The starting design is a nanobody modelled against a Dabb family protein from Microbacteriaceae, with its CDR3 loop lying along a target strand.

Target sequence: MIRHVVIWELLATEGPEKAAAKITITEALESLVPKIFQIRALSVNPDVGVEGNWDISLTADFDSIDDLLAYKRHPEHVIVGGVIRSLTIRRAAIDFEV

Starting nanobody: QVQLQESGGGLVQAGGSLRLSCAASGTDFSRSLPGWYRQAPGKEREFVATITASGSTDYADSVKGRFTISRDNAKNTVYLQMNSLKPEDTAVYYCAVITYDLASGGTWFVYWGQGTQVTVSS

Residues are numbered sequentially along each chain, without an antibody scheme. Binder W108 and V110 form backbone-to-backbone hydrogen bonds with target L42 and R40. Nearby, binder I98 rests against target V33 and P34, while framework residues R45 and W112 meet target F37. All structures and binding effects here are computed, and none was measured experimentally.

How does the starting design respond to L33->I, I98->V and V110->A?

Prediction: The modelled interface deteriorates. Binder V98 and A110 preserve the earlier contacts, and I33 grazes target P34. However, binder G105 loses its hydrogen bond to target N45, and W108 its packing against target L42. The smaller side chains may support the loop less well.

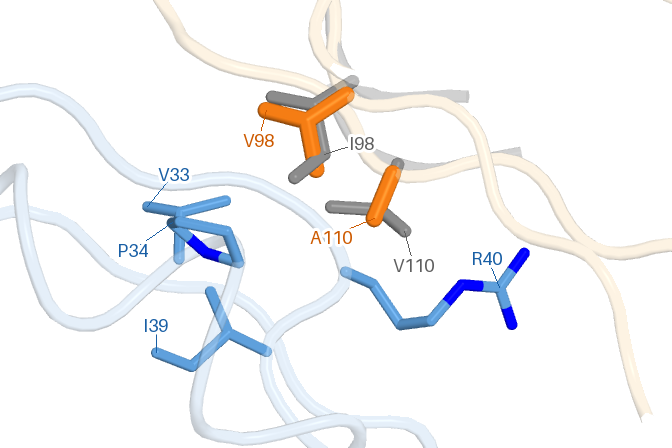
Changes I98->V and V110->A near target V33, P34 and R40, with old side chains gray, new ones orange and target residues blue. These views use one predicted model apiece and draw its polar contacts as dashes; some don't hold up in repeat predictions, and the text doesn't count them.

What follows from T50->L, I98->R and W108->M?

Prediction: This design is far inferior by the score. It has no reliable placement on the target. Losing the W108 ring, which contacts target E30, V33 and L42, could contribute, as could putting a charge beside nonpolar target V33 and P34.

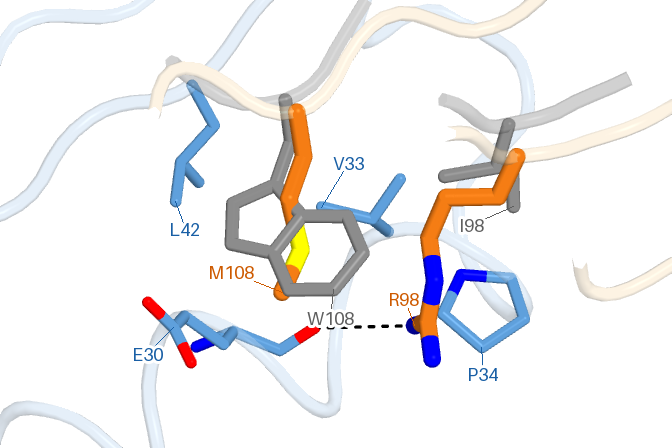
Changes W108->M and I98->R near target E30, V33, P34 and L42.

What about G106->S, T107->L and V110->Y?

Prediction: These changes are predicted to impair binding severely. The original residues follow the target strand at S43 and R40. Larger replacements might crowd that pairing, but their contacts cannot be assigned confidently.

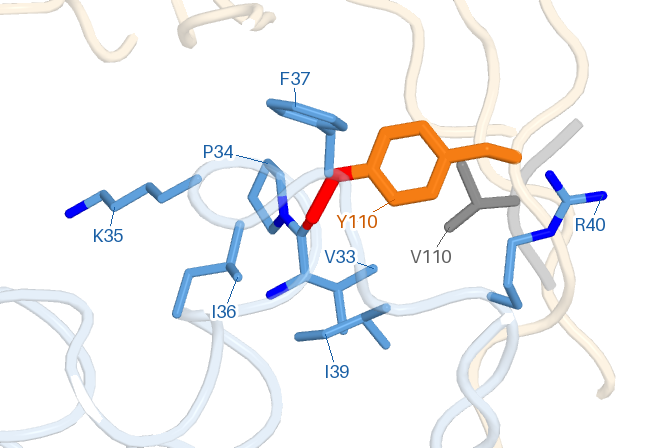
Change V110->Y near target V33, I39 and R40.

What does V110->P do alone?

Prediction: The modelled interface deteriorates sharply. No dependable pose emerges. Proline lacks a backbone amide hydrogen and restricts backbone shape, so it probably disrupts the pairing with target R40.

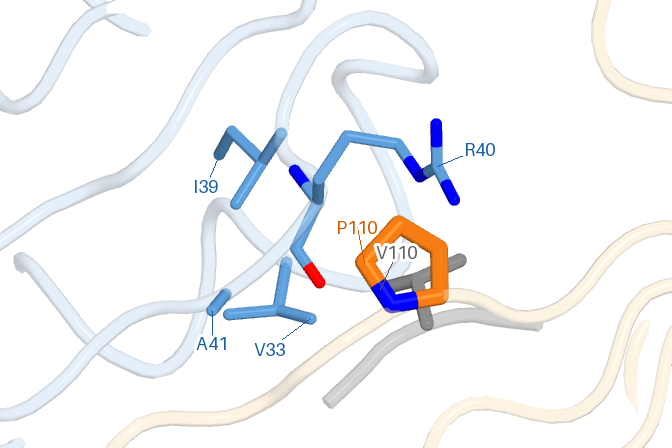
Change V110->P, laid onto the earlier pose, near target I39, R40 and A41.

How does I98->W fare?

Prediction: The design is about level by the score, so the change is not kept. Binder W98 hydrogen bonds to the backbone of target V33 and trades packing on target P34 for I39. Binder D58 also gains a salt bridge with target K35. Added contacts need not bring a net benefit.

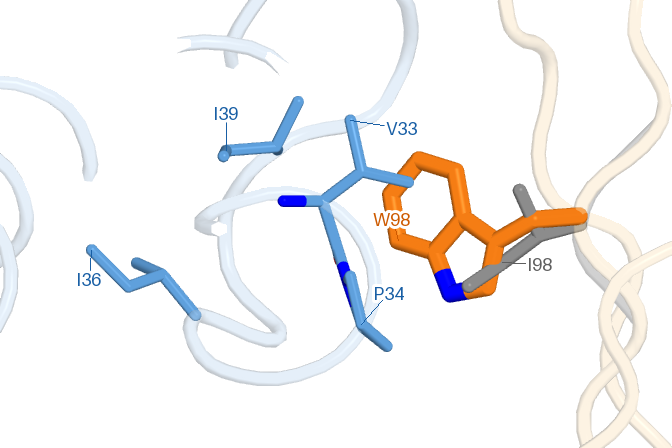
Change I98->W near target V33, P34, I36 and I39.

What happens with L33->F, G106->T and W108->N?

Prediction: By the score, the result is greatly inferior. Its placement is uncertain. Asparagine cannot match the broad surface that binder W108 offers target E30, V33 and L42, and threonine may crowd target S43, though neither effect is isolated.

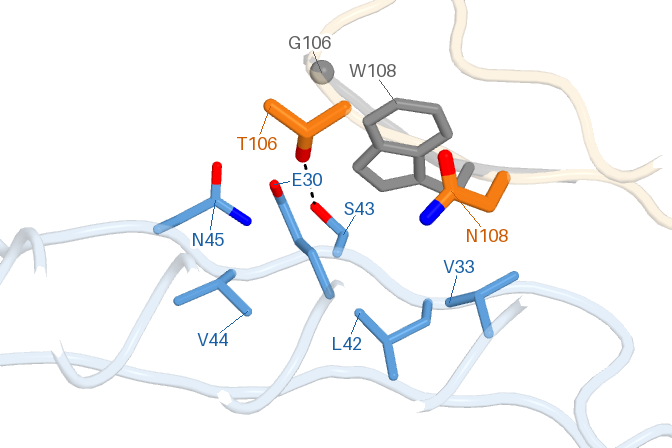
Changes W108->N and G106->T near target E30, L42 and S43.

And G105->S, W108->Y and V110->Y together?

Prediction: Binding is predicted to be heavily impaired. The original residues hydrogen bond with target N45, E30, L42 and R40, whereas the variant finds no convincing pose. Keeping binder position 108 aromatic is insufficient in this combination.

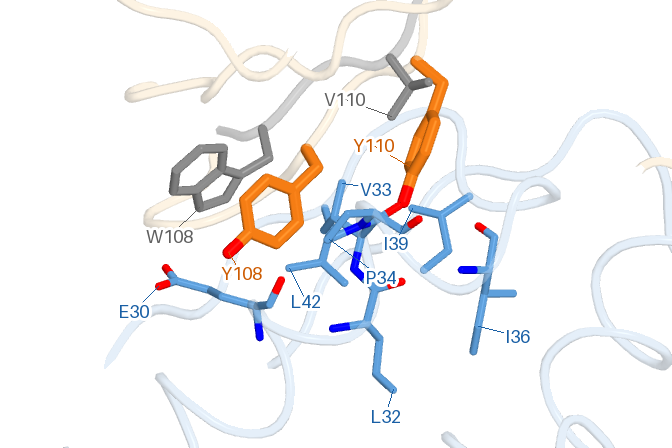
Changes W108->Y and V110->Y, laid onto the earlier pose, near target E30, V33, I39 and L42.

What is the effect of F109->I?

Prediction: The modelled interface holds roughly steady, and F109 stays. Phenylalanine packs against target A41, while isoleucine only brushes target R40 and A41, suggesting that this packing contributes little.

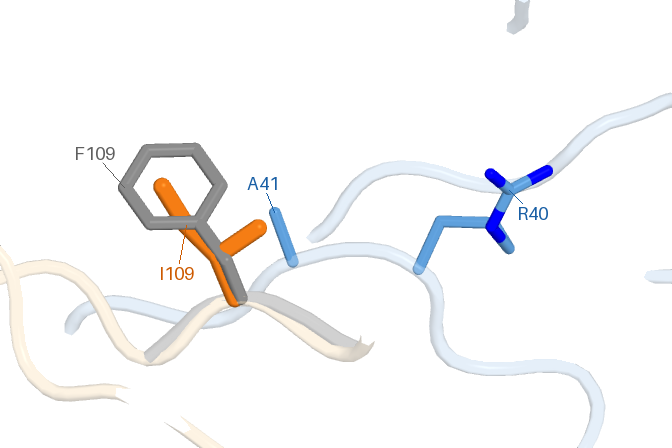
Change F109->I near target R40 and A41.

How does L33->G compare with the start?

Prediction: It is inferior by the score. Neither residue touches the target steadily, so contacts do not explain this. Glycine may leave CDR1 looser or its neighbours less supported.

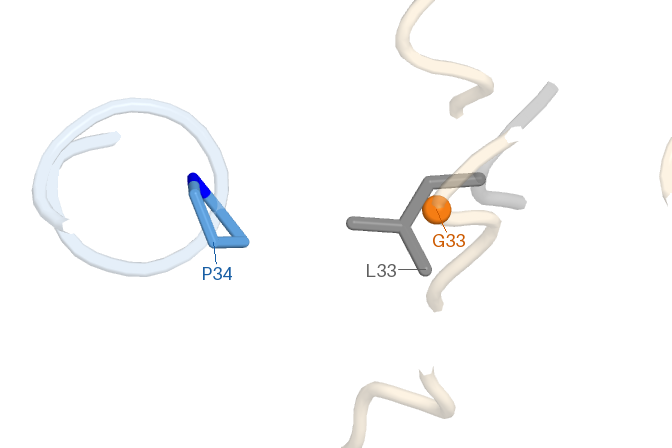
Change L33->G near target P34.

What comes of T107->W?

Prediction: The modelled interface improves, making this the best design so far. Threonine packs only against target S43, whereas tryptophan spreads across target R3, A41, L42, S43 and T59. Covering more of the sheet with a flat ring probably outweighs binder W108's lost contact with target V33.

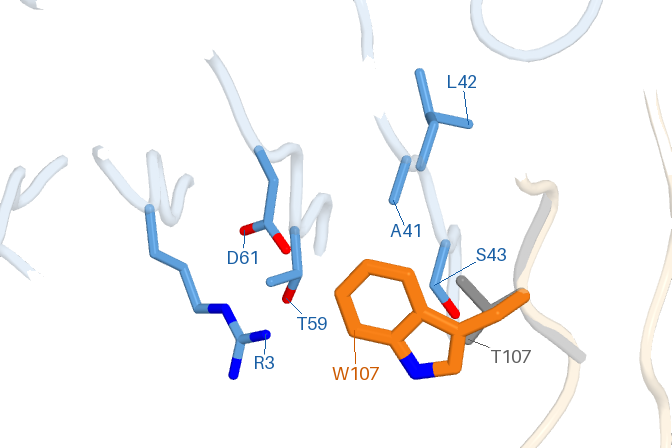
Change T107->W near target R3, A41, L42, S43 and T59.

With W107 carried forward, what do I98->F, G106->E and W108->F do?

Prediction: They are predicted to impair binding greatly. The pose becomes unreliable. Phenylalanine cannot donate tryptophan's hydrogen bond to target E30, and glutamate adds bulk and charge by target S43, but any of the changes could be responsible.

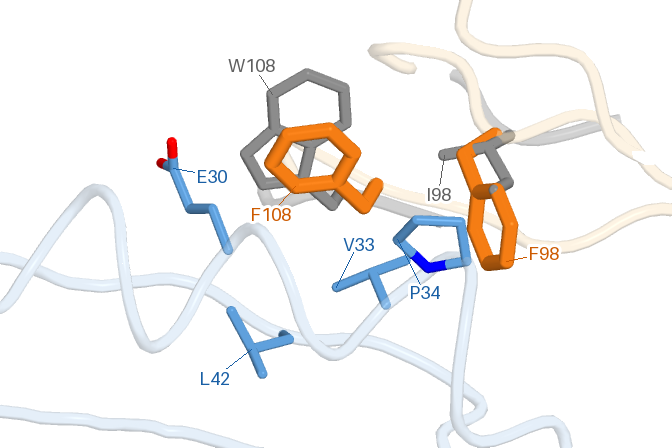
Changes W108->F and I98->F near target E30, V33, P34 and L42.

What if W108->K is the only change to the W107 design?

Prediction: The modelled interface deteriorates. Lysine keeps the backbone pairing with target L42 and touches target E30, but forms no salt bridge despite their opposite charges. The E30 hydrogen bond and L42 packing disappear, as does binder G106's bond to target S43. New packing between binder Y37 and target P34 apparently does not compensate.

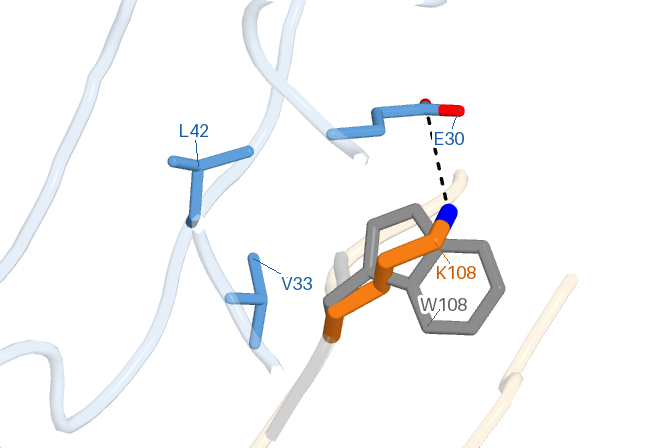
Change W108->K near target E30, V33 and L42.

How does the W107 design respond to L33->I?

Prediction: The change is predicted to improve binding and is kept. Neither side chain makes lasting target contact, so the cause may be indirect, perhaps through loop support. The earlier design containing I33 may have suffered from its other changes or its different background.

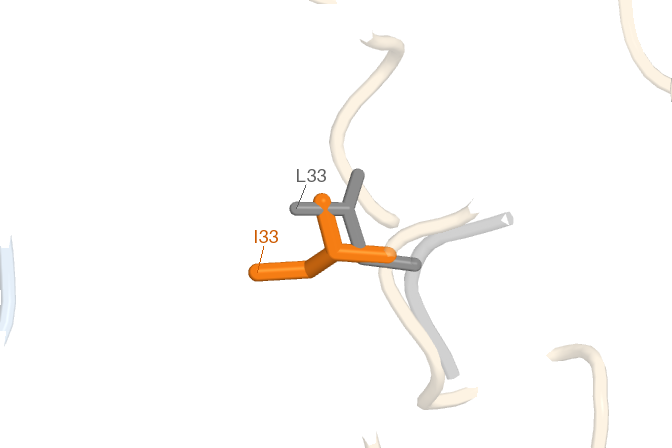
Change L33->I, with no target residue close enough to be drawn.

With I33 and W107 in place, what does V110->T do?

Prediction: The design is inferior by the score. Threonine retains the backbone bond with target R40 but loses the packing that valine now makes there. The shapes are similar, so a hydroxyl probably suits this spot less than a methyl.

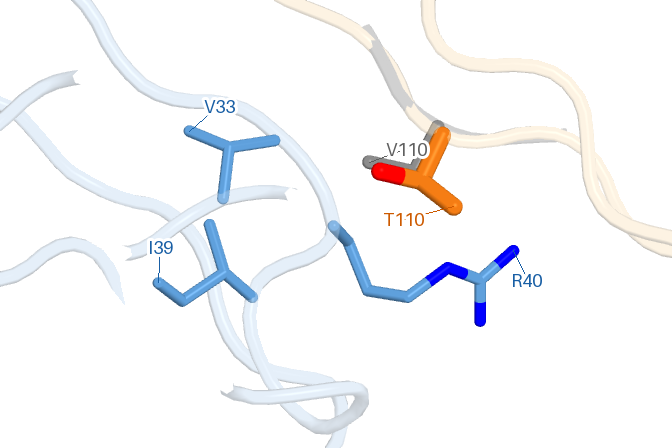
Change V110->T near target V33, I39 and R40.

What results from adding P34->N, A53->S and I98->W to the best design so far?

Prediction: This design is superior by the score, and all three changes carry forward. Binder W98 keeps isoleucine's packing on target V33 and P34 and adds a hydrogen bond to the V33 backbone. Binder N34 and S53 have no steady target contact, but binder I33 now meets target P34, and binder Y37 and E44 pack against target F37. Since W98 alone was neutral earlier, the gain may depend on the other changes or the new background.

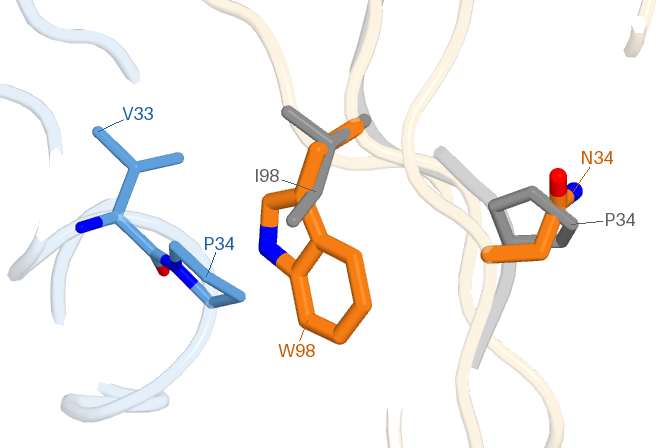
Binder changes I98->W and P34->N near target V33 and P34.

From there, what happens with D58->R, W98->G and G105->S?

Prediction: The modelled interface deteriorates markedly. Glycine gives up all of W98's contacts with target V33 and P34, and binder E44 loses contact with target F37 and Q38. Binder R58 only skims target K35 and E76, while S105, like glycine before it, lightly touches target S43 and N45. Removing the ring is a plausible cause, though it is not tested alone.

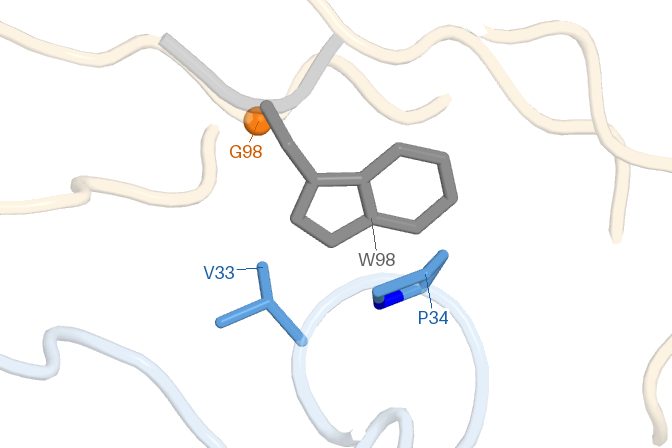
Change W98->G near target V33 and P34.

The best design overall carries L33->I, P34->N, A53->S, I98->W and T107->W. It is far superior to the start by the score, and its interface is predicted with confidence.

Final nanobody: QVQLQESGGGLVQAGGSLRLSCAASGTDFSRSINGWYRQAPGKEREFVATITSSGSTDYADSVKGRFTISRDNAKNTVYLQMNSLKPEDTAVYYCAVWTYDLASGGWWFVYWGQGTQVTVSS

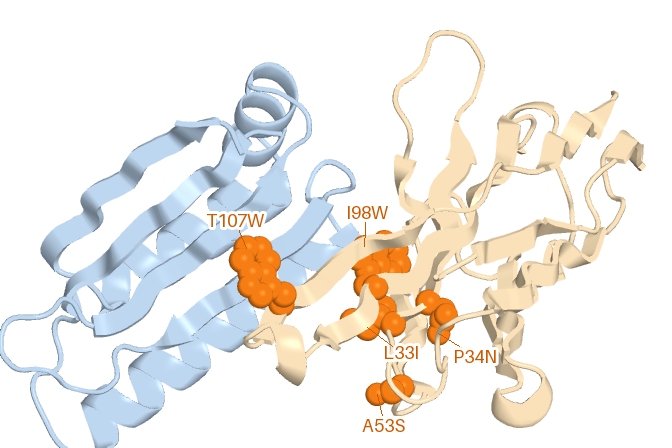
The final complex, with the target pale blue, the binder pale orange and side chains that differ from the start as orange spheres.

The predictions favor a CDR3 whose backbone pairs with target R40 and L42. Along it, they prefer tryptophan at 107 to cover the sheet, tryptophan at 108 to pack and hydrogen bond at target E30, and nonpolar valine at 110, while 109 accepts phenylalanine or isoleucine. Isoleucine or tryptophan at binder 98 suits target V33 and P34, isoleucine is preferred at binder 33, and framework Y37, E44, R45 and W112 gather around target F37.

In the binder, the predictions disfavor proline or threonine at 110, lysine at 108 and glycine at 33. Replacing G105 or G106, or putting glycine or arginine at 98, also looks risky, although that evidence comes only from combined changes.